# Side-chain and backbone recognition of a DUF3303 protein by a nanobody

A surface that mixes hydrophobic groups, charges and exposed backbone poses a double problem: a binder must cover the nonpolar parts while replacing the hydrogen bonds that polar groups lose as water is displaced. Here that surface belongs to a DUF3303 domain-containing protein, and the binder is a 123-residue nanobody. All structures and binding effects below are predicted by computation, and none is measured.

Target sequence: MKFMMTFHWAPDKEQRAEAIDRFLRTGGLPPEGIQLLGRWTSADLGSGFDLLETDDAAKLTEFAYQWSDLMELEIMPVLEDAELAAVLGRVAKK

Starting nanobody: EVQLVESGGGVVQPGGSLRLSCAASGFTLSDSDVYWYRQAAGIERELIASIIGDVNPYYVDSVKGRFTISRDNSENTMYLQMNSLRAEDTGLYYCAAAVYIDPGGLNRMRPYWGQGTLVTVSS

Numbering runs sequentially along each chain, and residues belong to the nanobody unless assigned to the target. CDR1, CDR2 and CDR3 are its variable loops. Each trial mutates the baseline, the best design so far, and is compared with it. The starting design has no reliable placement on the target.

1. Y35R/I52V puts a positive charge in CDR1 and shortens a hydrophobic side chain in CDR2. Neither original residue has assignable contacts. The pair scores below the baseline and is dropped. Its placement is also uncertain, leaving the loss unexplained.

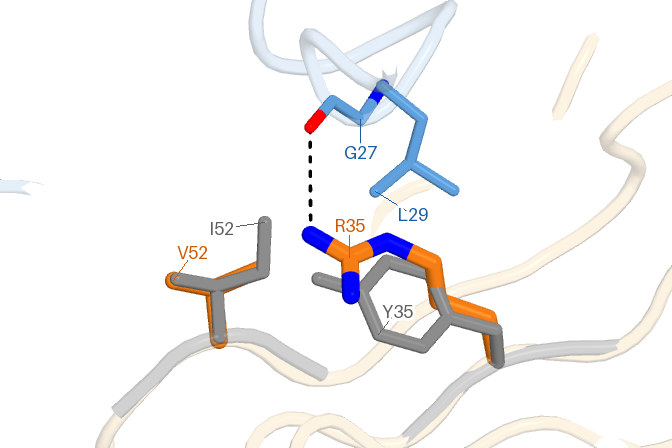
Y35R/I52V near target G27 and L29, with the old binder laid onto the new pose; old side chains are gray, new ones orange and target residues blue. The close-ups each come from a single predicted structure, whose polar contacts are dashed; only those that persist from model to model count as bonds in the text.

2. S50D/L106W adds an acid to CDR2 and a large aromatic ring to CDR3, at positions without known partners. The predicted effect is negative, and no dependable binding mode emerges.

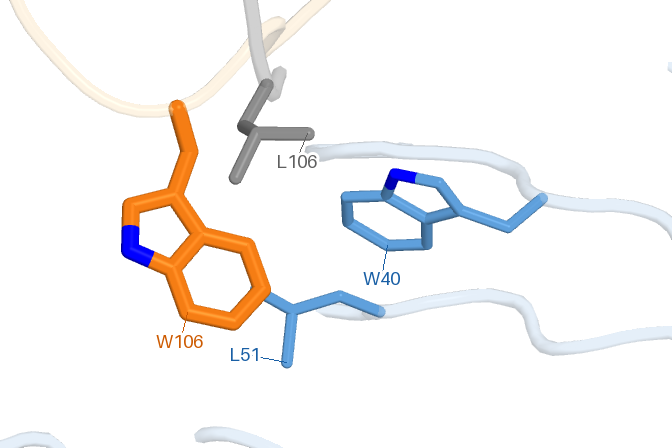
L106W near target W40 and L51, with the old binder superposed on the new pose.

3. Y35D/R110K makes the CDR1 tyrosine acidic and exchanges one basic CDR3 residue for another, again without defined starting contacts. This variant ranks worse, and its model is too uncertain to suggest why.

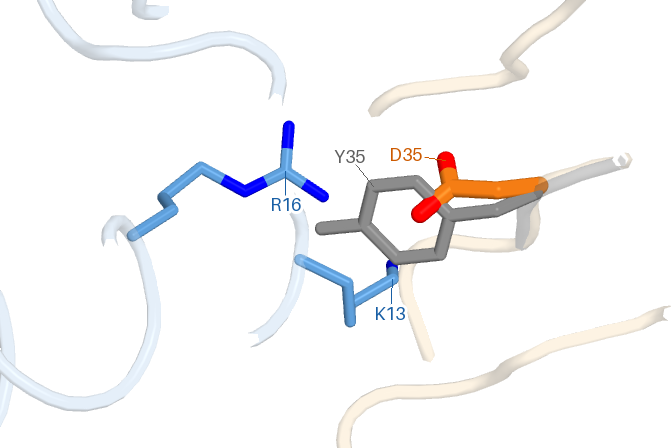
Y35D near target K13 and R16, with the old binder superposed on the new pose.

4. N107D gives a CDR3 residue with no established partner a negative charge while preserving its shape. The ranking is essentially unchanged and the placement unresolved, so the starting design stays.

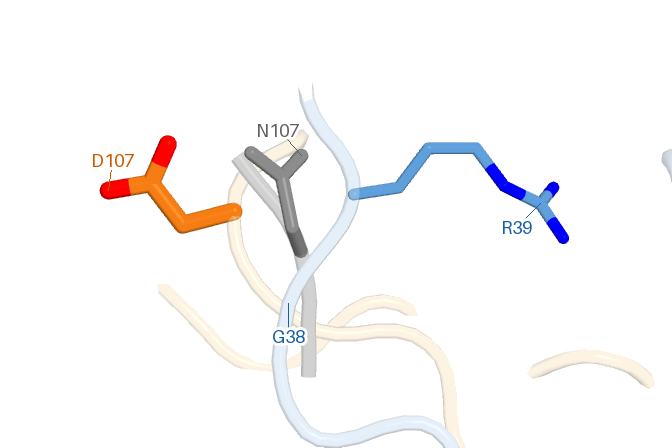
N107D beside target G38 and R39.

5. N56D/N107R/M109K/R110Y redistributes charge over CDR2 and CDR3, whose contacts remain undefined. The combination is expected to hurt and is discarded, with no reliable interface to interpret.

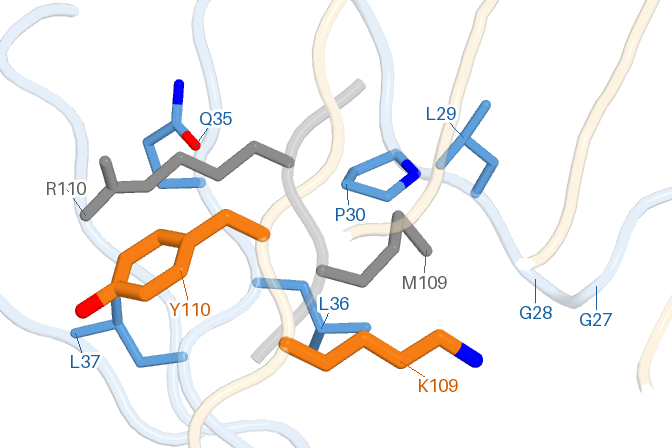
M109K/R110Y with target G27–P30 and Q35–L37.

6. Y35D/S50M/A97N/M109Y alters size or polarity in all three loops of the still unplaced nanobody. It scores below the baseline, and the geometry stays too doubtful to blame any one mutation.

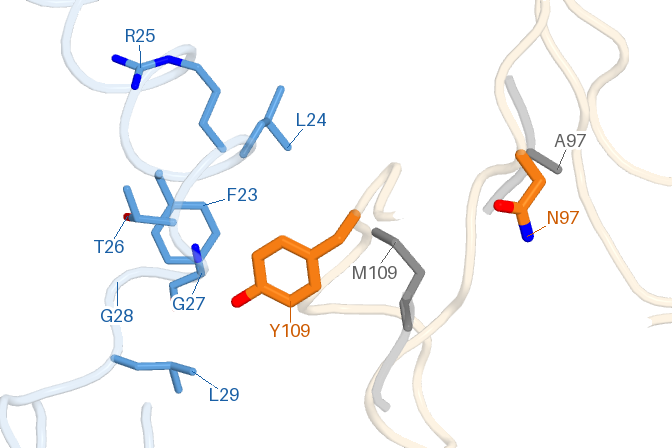
A97N/M109Y near target F23–L29, with the old binder superposed on the new pose.

7. V55R/D102E introduces a long basic side chain in CDR2 and lengthens an acid in CDR3, neither position having known contacts. The pair ranks better and becomes the baseline. The nanobody now has a credible placement, in which R55 rests against target L24 and hydrogen-bonds to its backbone. Carbonyls near a helix end suit donors such as arginine. E102 makes no persistent contact, so R55 is the likelier contributor, though it is not tested alone.

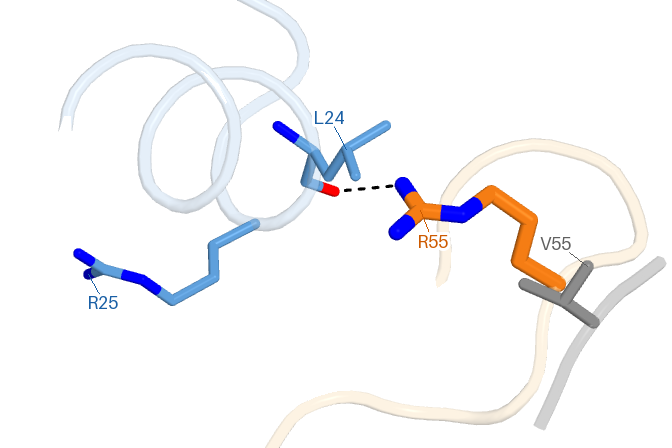
V55R beside target L24 and R25.

8. S50D/M109F changes two interface residues. S50 hydrogen-bonds to the backbone of target R25, while M109 lies against target L29, P30 and L36 and shares a backbone hydrogen bond with the last. The predicted effect is strongly negative. Reliable placement is lost, perhaps because aspartate cannot donate a hydrogen bond as serine does, or because a rigid ring fits less readily than flexible methionine.

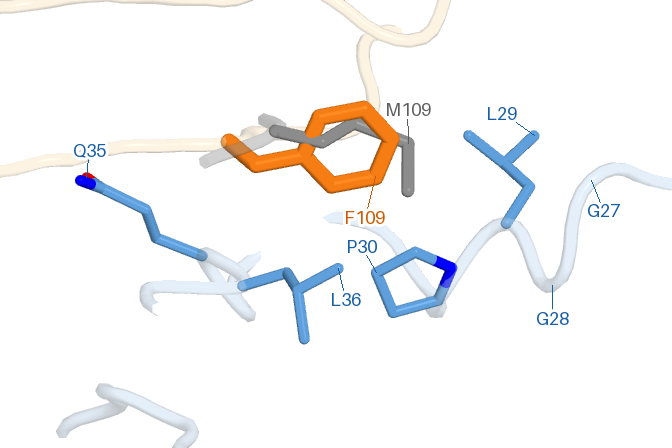
M109F near target L29, P30 and L36, with the variant superposed on the earlier pose.

9. P111N replaces a CDR3 proline that sits against target L29 and P30. It scores far above the baseline and is carried forward. N111 contacts target L29 and Q35, hydrogen-bonds to the backbone of target I34 and L36, and bonds through its own backbone to target Q35. Nearby, M109 forms a backbone pairing with target L37, and R108 gains a salt bridge to target E80. Asparagine supplies donors that proline lacks, which probably lets CDR3 align with the target strand. This apparently outweighs losing the R55 hydrogen bond and the packing of L47 against target R25 and of M109 against target L29.

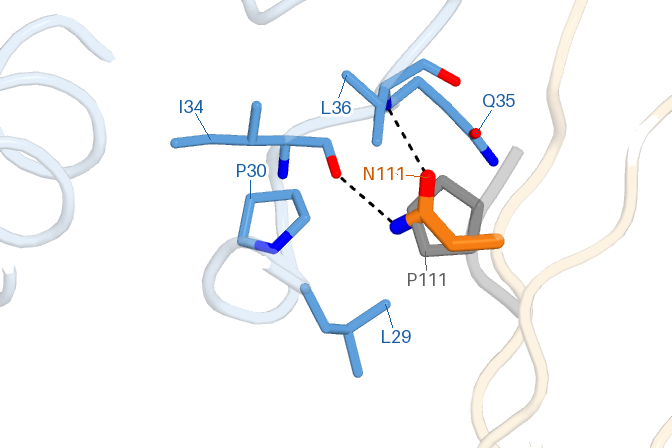
P111N with target L29, P30 and I34–L36, with the old binder superposed on the new pose.

10. S32A/I52V trims a CDR1 serine with no stable contact and an isoleucine that grazes target L24–G27. The result is about level with the baseline, and the pair is not kept. A32 stays unengaged, while V52 settles against target G27 without evident benefit.

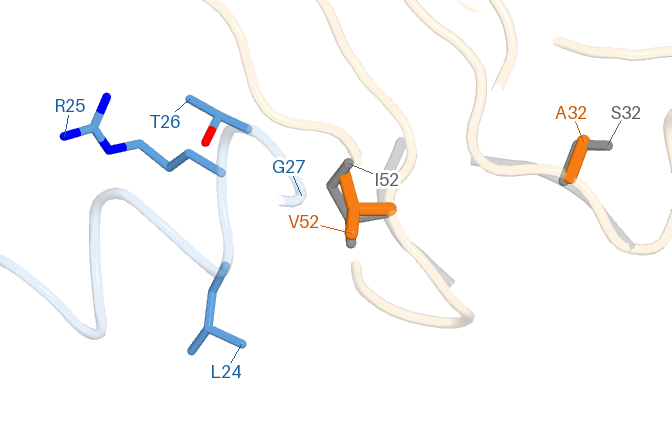
S32A/I52V with target L24–G27.

11. I52L/R55Y/Y58W/A96Y reshapes CDR2 and enlarges a residue at the base of CDR3. Beforehand, R55 and Y58 lie against target L24 and R25 respectively, I52 skims the same segment, and A96 brushes target L29. The variant ranks far worse. It can no longer be placed reliably, possibly because the added bulk crowds the interface.

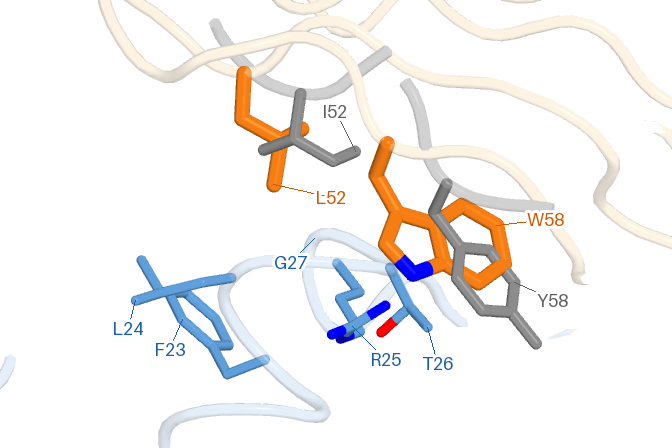
I52L/Y58W with target F23–G27.

12. Y35Q/R55V/Y58W/N107I removes a tyrosine that covers target T26 and L29 and hydrogen-bonds to the backbone of the former. It also alters the partners of target L24 and R25, and an asparagine that grazes target L37 and W40. The set is expected to hurt greatly. Q35 in the nanobody keeps the hydrogen bond but loses the packing, W58 still meets target R25, and V55 and I107 make no lasting contact. Y37, N111 and W113 all lose their packing against target L29, suggesting that uncovering this leucine is costly.

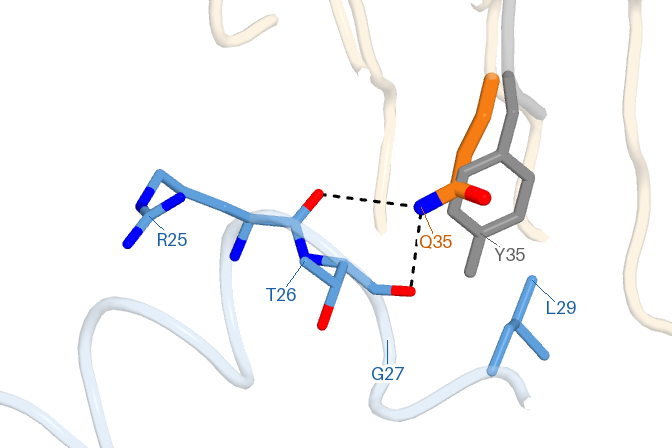
Y35Q with target R25, T26, G27 and L29.

13. I52V/G53F/V99G/R110Y changes four marginal positions in CDR2 and CDR3. G53 and V99 have no stable partners, while I52 lightly touches target L24–G27 and R110 brushes target Q35–L37. The predicted effect is positive, and all four mutations enter the baseline. F53 now lies against target F23, L24 and G27, whereas V52 and Y110 remain peripheral and G99 unengaged. Burial of nonpolar surface by the new ring is a plausible cause, although no variant isolates it.

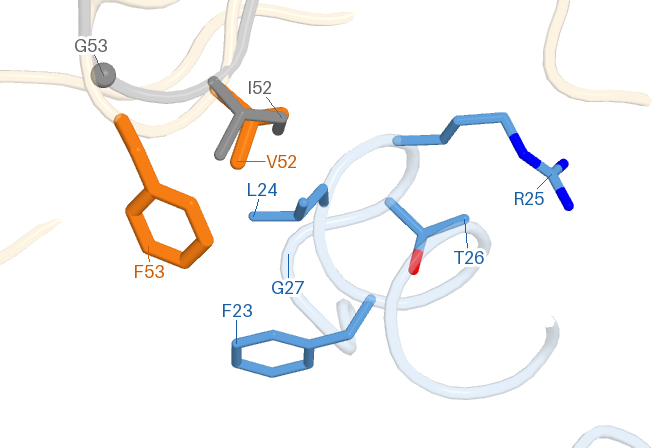
I52V/G53F with target F23–G27.

14. P103V exchanges a CDR3 proline that has no persistent target contact for a branched hydrophobic residue. The variant ranks about the same and is not adopted. Valine finds no partner either, consistent with a position outside the interface.

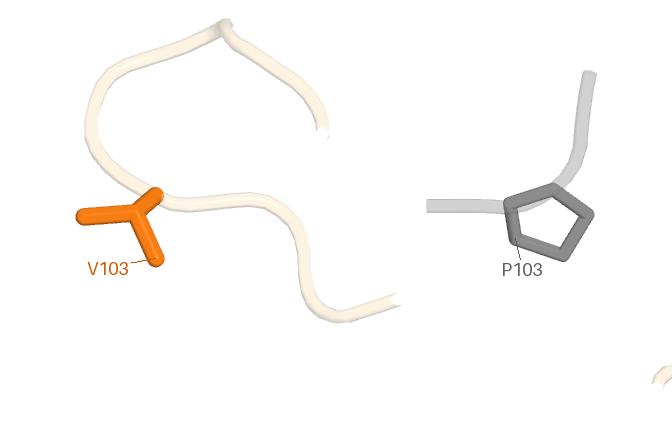
P103V, with the old binder superposed on the new pose and no target residue near enough to draw.

15. V52I/N111S restores isoleucine where valine skims target F23–G27, and shortens the asparagine bonded to target I34, Q35 and L36. It scores below the baseline. I52 meets target G27 and W113 gains contact with target P31, but S111 retains only its backbone bond to target Q35. Since the exchange at position 52 appears neutral in trial 10, the lost asparagine contacts are the likelier cause.

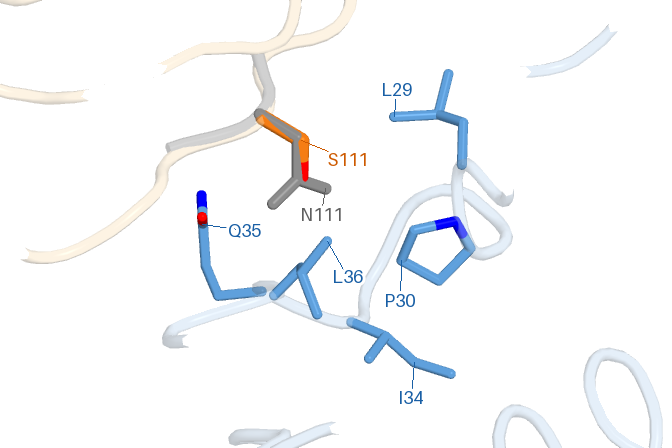
N111S with target L29, P30 and I34–L36.

16. D33N neutralizes a CDR1 acid that lacks a steady partner. The predicted effect is neutral, so the baseline stands. N33 just reaches target G27 and V52 gains packing against target L24, but neither contact appears to add much.

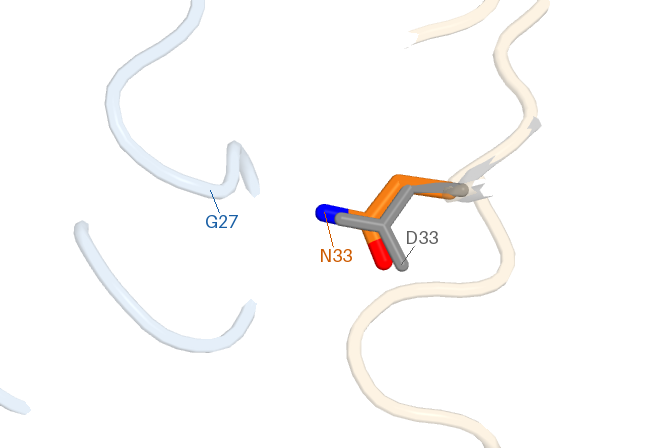
D33N beside target G27.

17. S50E/A98F replaces the serine bonded to the backbone of target R25 and a CDR3 alanine that grazes target L29. The design falls far below the baseline and loses its defined placement. As in trial 8, an acid facing a backbone carbonyl may be unfavorable, though the added ring could also interfere.

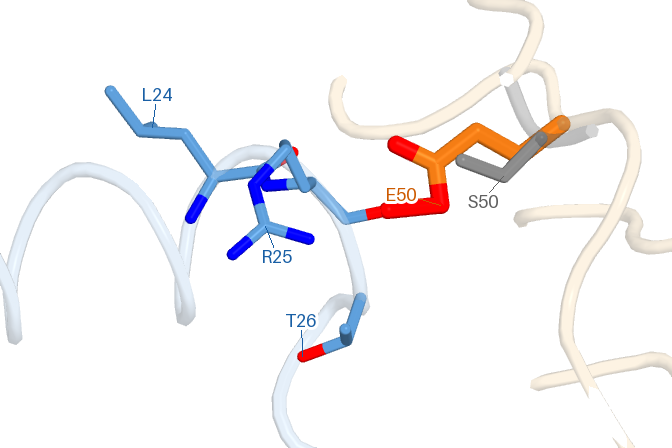
S50E with target L24, R25 and T26.

18. R55T/Y58W/A98W/M109G changes the partners of target L24 and R25, the alanine near target L29, and the methionine stretched along target L36–R39. The combination ranks worse. W98 contacts target L29 and L36 and bonds to the latter's backbone, W58 stays against target R25, V52 gains packing, and N107 pairs with the backbone of target R39. However, T55 disengages, G109 keeps only its backbone bond, and Y37 and R108 lose their packing against target L29 and L37 respectively. The new contacts apparently cannot repay these losses.

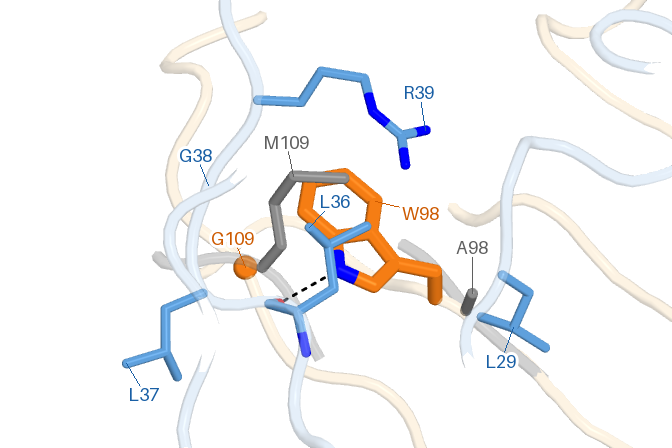
A98W/M109G with target L29 and L36–R39.

19. A98M/N111S enlarges the alanine at the edge of target L29 and shortens the asparagine that grips target I34–L36. The pair is expected to hurt and is dropped. M98 reaches target G27, L29 and L36, and W113 gains contacts with target P30 and P31. This time S111 preserves the hydrogen bonds, but its packing shifts from target L29 and Q35 to target P30. Lost hydrogen bonds therefore cannot explain both serine variants, and the asparagine's packing may matter too.

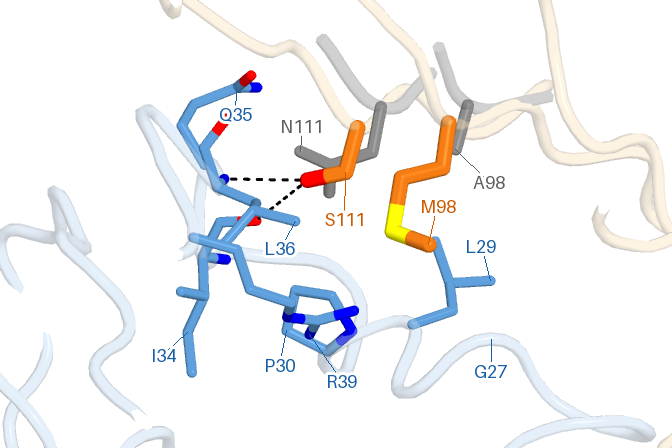
A98M/N111S with target G27, L29, P30 and I34–L36.

The best design overall comes from trial 13 and carries I52V/G53F/V55R/V99G/D102E/R110Y/P111N. It ranks far better than the start, and its interface is predicted with confidence.

Final sequence: EVQLVESGGGVVQPGGSLRLSCAASGFTLSDSDVYWYRQAAGIERELIASIVFDRNPYYVDSVKGRFTISRDNSENTMYLQMNSLRAEDTGLYYCAAAGYIEPGGLNRMYNYWGQGTLVTVSS

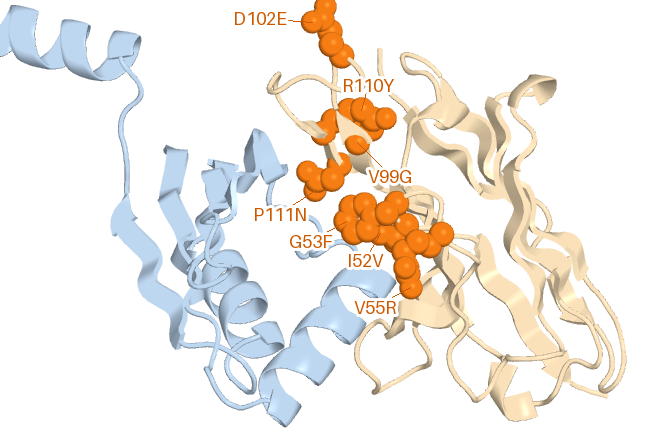
The final complex, with the target pale blue, the nanobody pale orange and side chains that differ from the start as orange spheres.

The predictions favor a binder that engages the target's strand, loop and helix end together. Along the strand, the clearest preference is for asparagine at 111, whose amide reaches the backbone of target I34 and L36. A flexible hydrophobic M109 lies along target L36–R39, and a basic R108 pairs with target E80. At the loop, aromatic Y35 and framework Y37 and W113 cover target L29, while framework R45 forms a salt bridge with target E32. At the helix end, the models favor a small donor at 50 for the backbone of target R25, with Y58 against that arginine and L47 against target T26. An aromatic ring at 53 and arginine at 55 cover target L24, although both arrive alongside other mutations.

The predictions disfavor proline at 111. They also disfavor designs with serine there, acidic or larger residues at 50, bulky residues at 98, tryptophan at 58, or replacements of Y35, R55 or M109, though these cautions rest on combined mutations. Above all, they favor keeping the target's backbone hydrogen-bonded and its L29 covered, rather than adding contacts at the expense of either.